Scientist: The target is a bacterial DUF1330 domain-containing protein: MSAYLVGDITITDAEAYAEYAKLVPSIIEKHAGRYLVRGGNAEIREGDWEPDRMVVLEFPSKQAAIDFLEDPAYAPVAAIRHANAETRLVLVEGYE

The starting binder is a nanobody: QVQLQESGGGLVQPGGSLRLSCAASGFTFSNQYMYWVRQAPEKGLEWVSTISHFGSKTYYKDSVKGRFTVSRDNAKNTLYLQMNSLKPEDAAQYYCARLDYYSGSLSYRGQGTQVTVSS

Here is the predicted structure of the unmutated complex.
């Protein structure tokens, strides 16, 4: 059953954040993840949620997504994002 | 095509104020977070401030909190930065910016407007 990481990212240091964006795809790919959305324009249709940079990653399983998040190689890369952006990130199981 | 045009820079004394403007065209302005960044000579690009679609959320670099105020007028497609209590370290070329959704970088910027703070 596929699982999805959904992120809403507000960049506070674009030059430093660009380094994260450059480094993370190879680690995602290592865990068989792929981008379904990578900063596509988000259009507000209802409600008061104001998303900024939206990211949706698909993984082949919830465990694959967890393994990505807990990969020691990801920790220093994730720290770049944490220092240079505000993120809301959820892991969601797919419908099927 | 995305176009951003900054204005309102100038020479001020320490403690002075300036209001920067950014005219936007070529995209749906109200559908974008907007950013202010700055670059001093021989330095990299430094993030200054961010504002959400409707202005309900604003973010500031710690060194400018309480002195700078970001705002927007979506009816005029214009972004603003009110800069009060200016310090010599605020002197820089100021740019308004929008995300490039592929890279996650703020590569859409105008020509910038120069802020100079005389000692």
């Amino acid at each position: 059953m596929s699982a999805y990481l959904v992120g809403d990212i507000t960049i506070t240091d674009a030059e430093a954040y660009a380094e994260y964006a450059k480094l993370v795809p190879s680690i995602i790919e290592k865990h068989a993840g792929r981008y379904l959305v990578r900063g596509g324009n988000a259009e507000i249709r209802e409600g008061d949620w104001e998303p900024d940079r939206m990211v949706v990653l698909e993984f082949p399983s919830k465990q694959a997504a967890i393994d990505f998040l807990e990969d020691p190689a990801y920790a220093p890369v994730a720290a770049i994002r944490h220092a240079n952006a505000e993120t809301r990130l959820v892991l969601v199981e797919g419908y099927e | 095509q995305v176009q951003l045009q900054e204005s309102g820079g100038g020479l001020v004394q320490p403690g002075g104020s300036l209001r920067l403007s950014c005219a936007a065209s070529g995209f749906t302005f109200s559908n974008q977070y907007m950013y202010w960044v700055r670059q001093a000579p021989e330095k990299g690009l430094e993030w200054v401030s961010t504002i959400s679609h409707f202005g309900s959320k604003t973010y500031y670099k710690d060194s400018v909190k309480g002195r700078f105020t970001v705002s927007r007028d979506n009816a005029k497609n214009t972004l603003y930065l009110q800069m009060n209590s200016l310090k010599p370290e605020d002197a820089a070329q100021y740019y308004c910016a929008r995300l490039d959704y592929y890279s996650g970088s703020l590569s859409y910027r105008g020509q910038g407007t120069q802020v100079t703070v005389s000692s």

How does it sit, numbering each chain sequentially?

Colleague: CDR2 surrounds the target's loop residue E50, CDR1 reaches target D52, and CDR3 rests against target I11, A14, G39 and R53. All structures and binding outcomes here are computed, not measured.

Scientist: Binder Q32 grazes target N41, while F54 lies against target I44 and E50. Which way does affinity move with Q32Y/F54K?

Colleague: Downward, in the prediction, with no reliable pose. Losing the aromatic packing may matter, but the two substitutions cannot be separated.

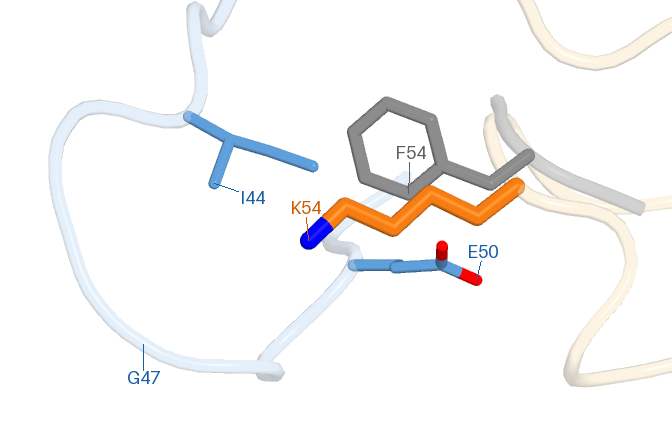
F54K beside target I44, G47 and E50, with the old side chain gray, the new orange and target residues blue. The close-ups each come from a single predicted structure, whose polar contacts are dashed; the text counts only contacts that most of the models share.

Scientist: Binder H53 contacts target I44 and E50, hydrogen-bonding E50 through its backbone. Would H53P mature affinity?

Colleague: Yes, predicted affinity rises, and this mutant becomes the incumbent. Proline keeps the packing without that bond, and binder Y35 and W47 gain bonds to the target backbone. It may stiffen CDR2 in a useful shape.

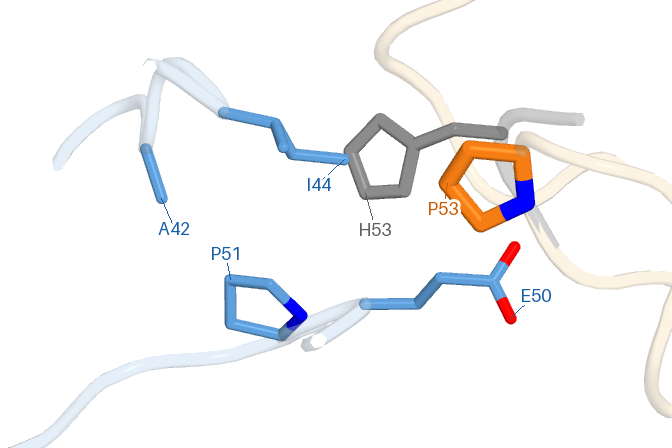
H53P near target A42, I44, E50 and P51.

Scientist: Binder N31 brushes target A42, E43 and I44. Does N31S disrupt association?

Colleague: No, modelled association is essentially unaffected, and the incumbent stays. Serine hydrogen-bonds the backbone of target I44, with no evident benefit.

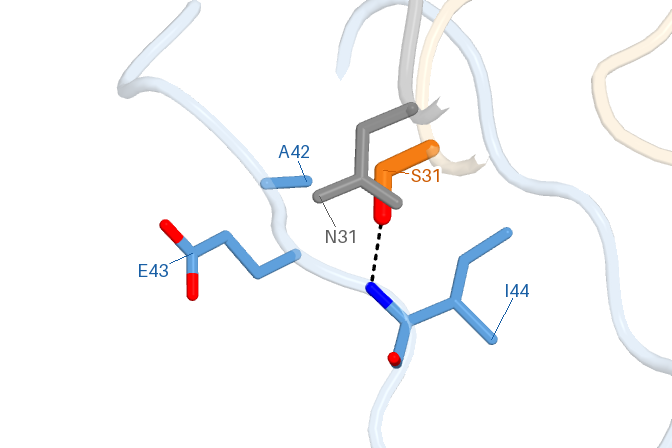
N31S near target A42, E43 and I44.

Scientist: Binder Y33 lies across target T10, E50, P51 and D52, bonding E50's backbone. Weaker or stronger with Y33P?

Colleague: Much weaker, by prediction, and no dependable pose emerges. Proline probably removes a broad contact surface and may distort CDR1.

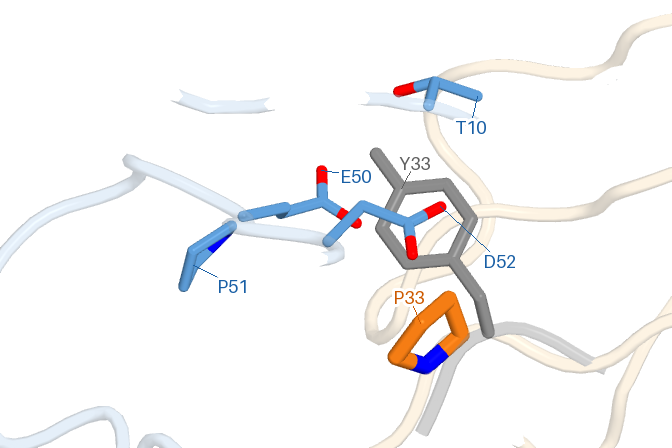
Y33P near target T10, E50, P51 and D52.

Scientist: Binder G55 just reaches target E50. How does G55P affect the favorability of binding?

Colleague: It goes down in the model, leaving the pose uncertain. This turn may need a backbone shape that glycine allows and proline forbids.

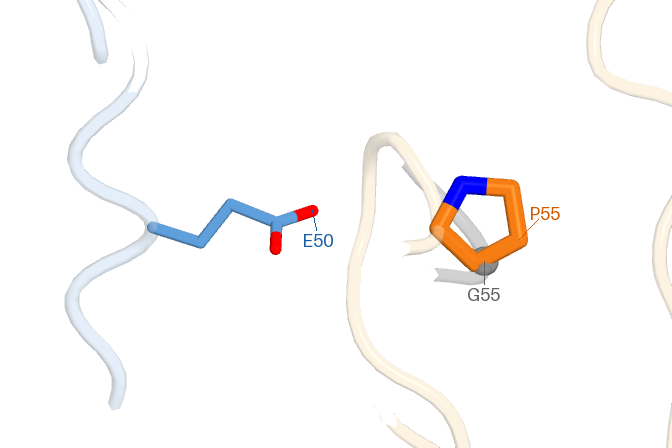
G55P beside target E50.

Scientist: Binder Y35 bonds target D52 and the I11 backbone, and P53 touches target I44 and E50. Does Y35W/P53R impair binding?

Colleague: Yes, predicted binding is badly impaired, with no trustworthy placement. Either larger side chain could crowd the interface.

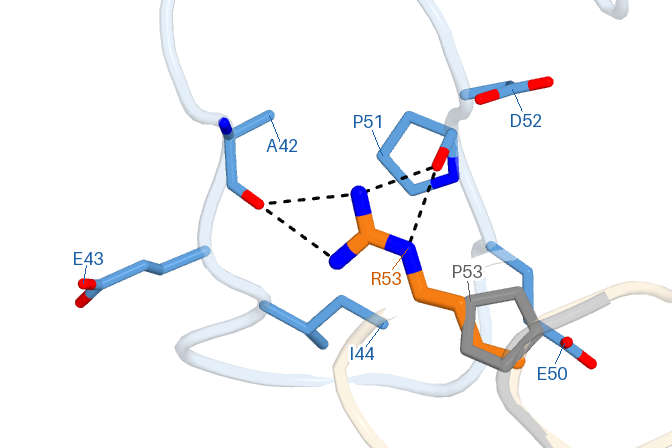
P53R near target I44, E50, P51 and D52.

Scientist: Binder S52 and S56 both hydrogen-bond target E50. Where does affinity go with S52G/S56A?

Colleague: Downward, as computed. The pose is unresolved, but removing both hydroxyls plausibly leaves that carboxylate short of partners.

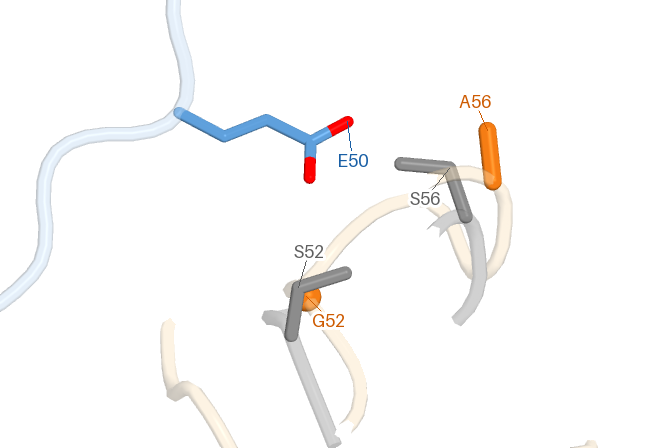
S52G/S56A beside target E50.

Scientist: Binder Y101 rests on target G39 and R53, bonding R53 through its own backbone. Is Y101L affinity-maturing?

Colleague: No, expected affinity stays flat, so tyrosine remains. Leucine preserves those contacts while binder Y102 picks up target R38, suggesting the ring at 101 is dispensable.

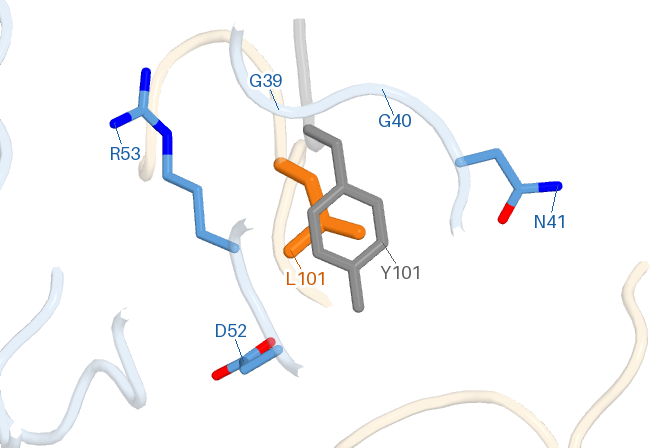
Y101L near target G39, D52 and R53.

Scientist: Does S52T, which keeps a hydroxyl where binder S52 bonds target E50, disrupt association?

Colleague: Yes, severely in the prediction, and no convincing pose remains. Threonine's extra methyl may not fit this close to the glutamate.

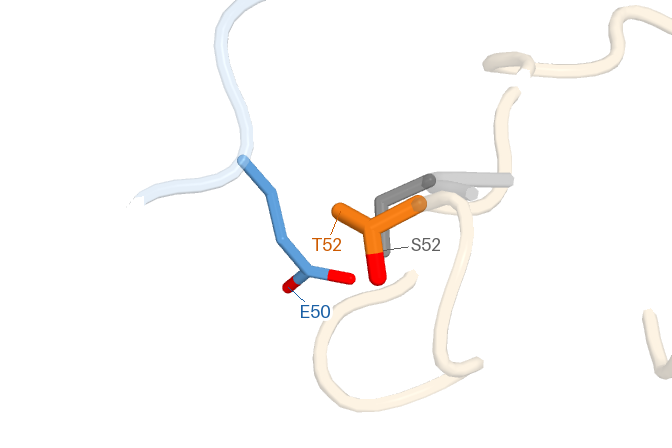
S52T beside target E50.

Scientist: Binder Y35 hydrogen-bonds target D52 and the I11 backbone. Weaker or stronger with Y35R?

Colleague: Stronger, by prediction, making this the incumbent. Arginine keeps the backbone bond and forms a salt bridge with target D52, so charge pairing likely explains the gain. Binder N31 also bonds the backbone of target I44.

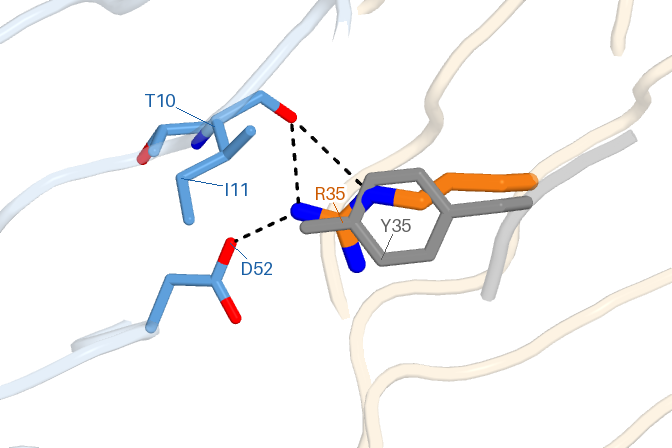
Y35R near target T10, I11 and D52.

Scientist: Binder F54 now covers target I44, D48 and E50. What does F54N do to the favorability of binding?

Colleague: It goes down, as modelled. Asparagine adds a bond to target E50 but gives up I44 and D48, and binder S52 loses its own hydrogen bond. A polar contact apparently cannot replace the ring's packing.

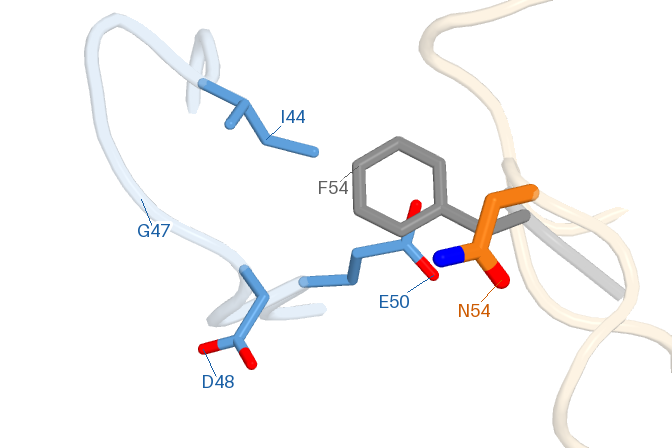
F54N near target I44, G47, D48 and E50.

Scientist: Binder N31 now bonds the backbone of target A42 and I44. Does N31F impair binding?

Colleague: Yes, computed binding suffers. Phenylalanine leans on target E43, and binder Q32 bonds target N41, but these seem a poor exchange for the backbone bonds.

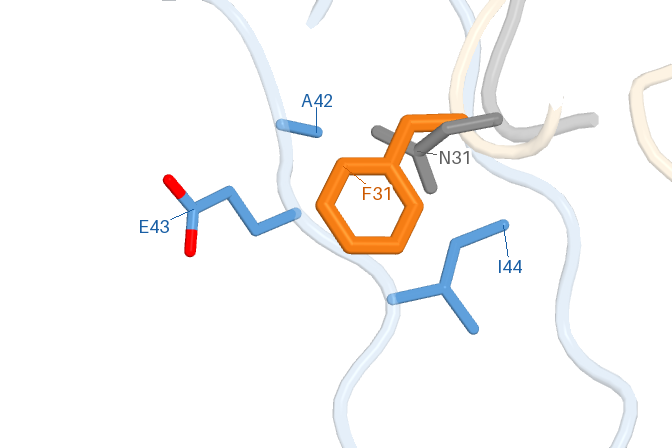
N31F near target A42, E43 and I44.

Scientist: Binder Y33 bonds target E50's backbone, while Y59 touches target T10 and bonds E86. Which way does affinity move with Y33F/Y59E?

Colleague: Downward, the model says. F33 keeps its packing but loses the bond, and E59 puts negative charge near target E86. Either could be responsible.

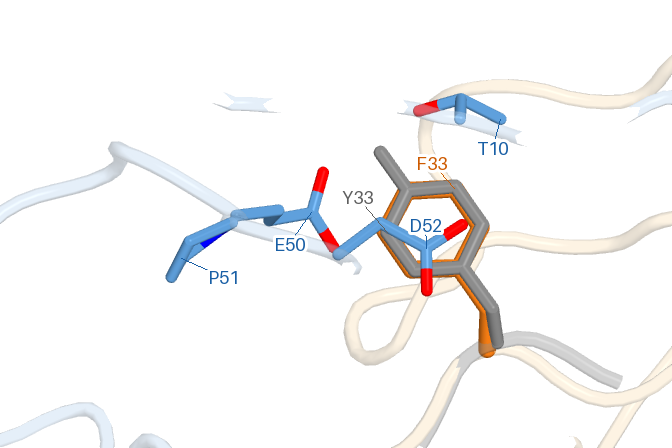
Y33F near target T10, E50, P51 and D52.

Scientist: Binder R35 pairs with target D52 and bonds the I11 backbone. Would R35H mature affinity?

Colleague: No, it erodes predicted affinity. Histidine only skims target I11, probably being too short and too seldom charged to sustain the salt bridge.

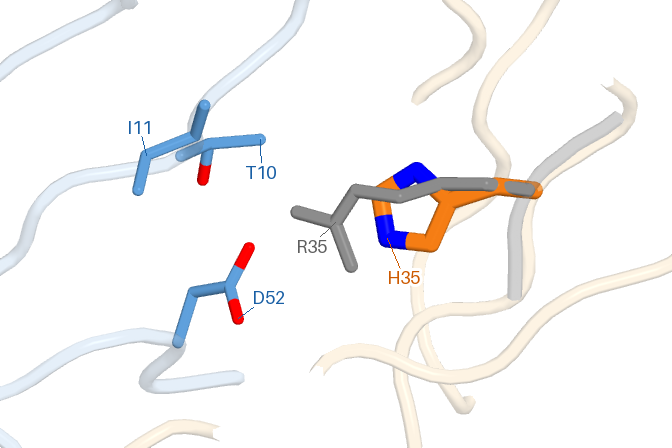
R35H near target T10, I11 and D52.

Scientist: Binder Q32 grazes target N41, and S56 bonds target E50. Does Q32S/S56H disrupt association?

Colleague: No, modelled association is about the same, and the incumbent stays. S32 has no consistent contact and H56 only brushes target E50, so the S56 bond appears expendable in this mutant.

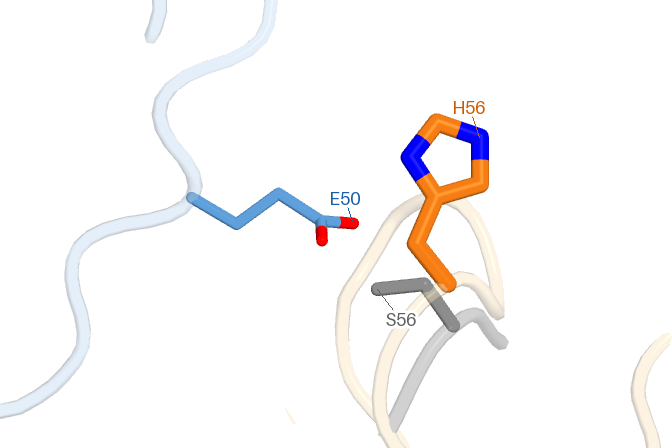
S56H beside target E50.

Scientist: Binder Y102 lightly touches target G39 and R53, and G104 barely reaches target A14 and R53. Weaker or stronger with Y102R/G104L?

Colleague: Stronger in the prediction, and both substitutions are carried forward. L104 settles against target R53 and the helix residues Y17 and A18, though binder L106 leaves target A14. R102 merely skirts target R38, G39 and G40. The new packing is a plausible cause, but neither substitution is tested alone.

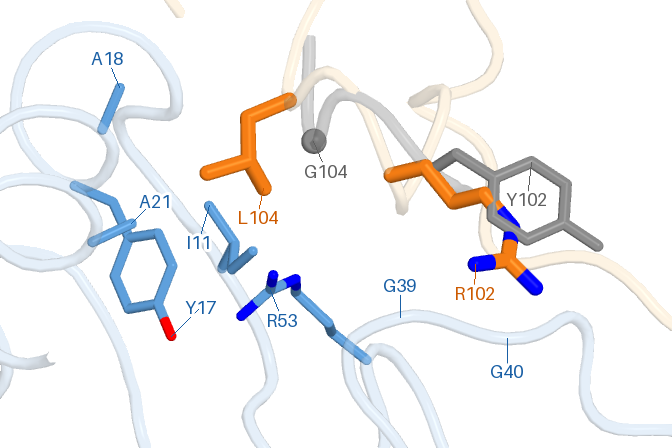
Y102R/G104L near target Y17, A18, G39, G40 and R53.

Scientist: Binder L99 sits against target I11. How does L99Y affect the favorability of binding?

Colleague: It goes down, as computed. Tyrosine still touches target I11 and binder L106 regains target A14, but L104 loses target A18. The bulkier ring may shift CDR3 along the helix.

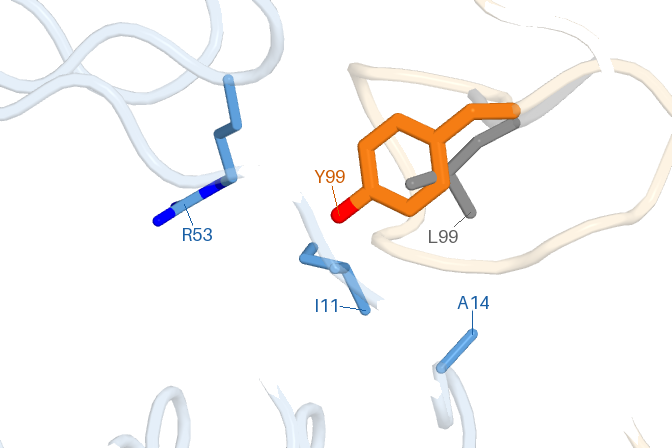
L99Y near target I11, A14 and R53.

Scientist: Binder L104 contacts target Y17, A18 and R53. Does L104R impair binding?

Colleague: Yes, predicted binding falls sharply. Arginine loses the helix contacts and sits near target R38 and R53, where repulsion is likely. Binder Y101 also loses its backbone bond to target R53.

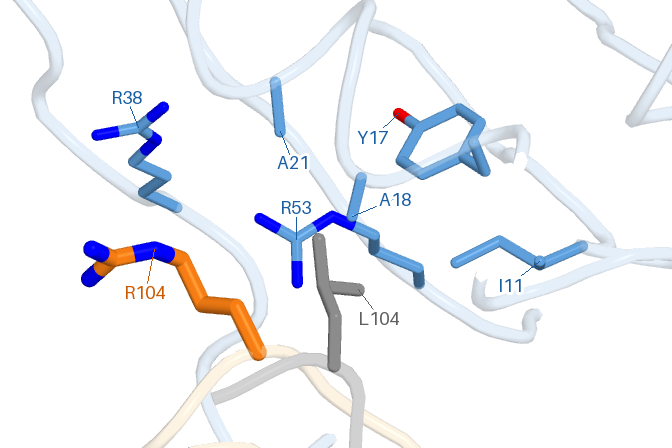
L104R near target Y17, A18, R38 and R53.

Scientist: Binder R35 holds target D52 and the I11 backbone. Where does affinity go with R35Y?

Colleague: Far downward, by prediction. Tyrosine keeps the backbone bond but no longer engages target D52, and binder Y33 loses its packing against target E50. That supports an important role for the salt bridge.

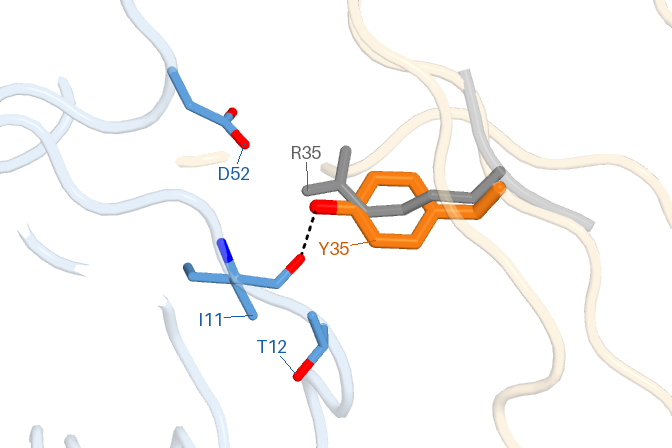
R35Y near target I11, T12 and D52.

Scientist: Which design ranks highest overall?

Colleague: The Y35R/H53P/Y102R/G104L mutant, which has a confidently modelled interface and is predicted to bind far better than the start: QVQLQESGGGLVQPGGSLRLSCAASGFTFSNQYMRWVRQAPEKGLEWVSTISPFGSKTYYKDSVKGRFTVSRDNAKNTLYLQMNSLKPEDAAQYYCARLDYRSLSLSYRGQGTQVTVSS

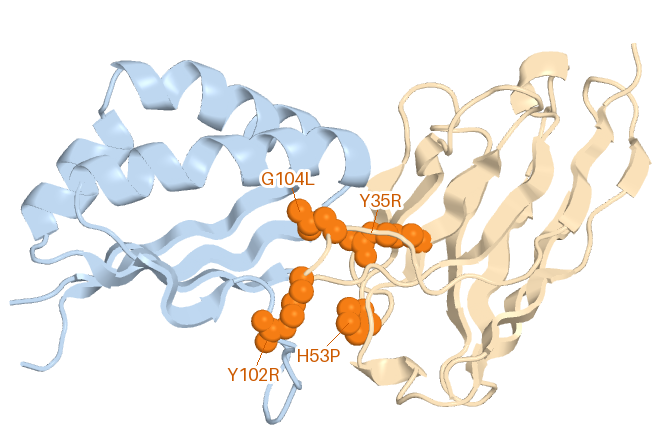
The final complex, with the target pale blue, the binder pale orange and side chains differing from the start as orange spheres.

Scientist: What does this target want from a binder?

Colleague: The predictions favor a close fit around its acidic loop. That means arginine at binder position 35 to pair with target D52, a small serine at 52 to bond target E50, and binder Y33, P53 and F54 packed around that glutamate. They also favor a small polar residue at binder position 31 for the target's backbone, and leucines at 99 and 104 against target I11 and the helix, with L104 assessed only alongside R102. Binder positions 32, 56 and 101 look more tolerant.

In the binder, the predictions argue against proline at 33 or 55, branching at 52, losing the ring at 54, and large rings at 31 or 99. Charge should suit its neighbors: arginine is favored facing target D52 but strongly disfavored at 104, beside target R38 and R53, and an acid at 59, facing target E86, is suspect.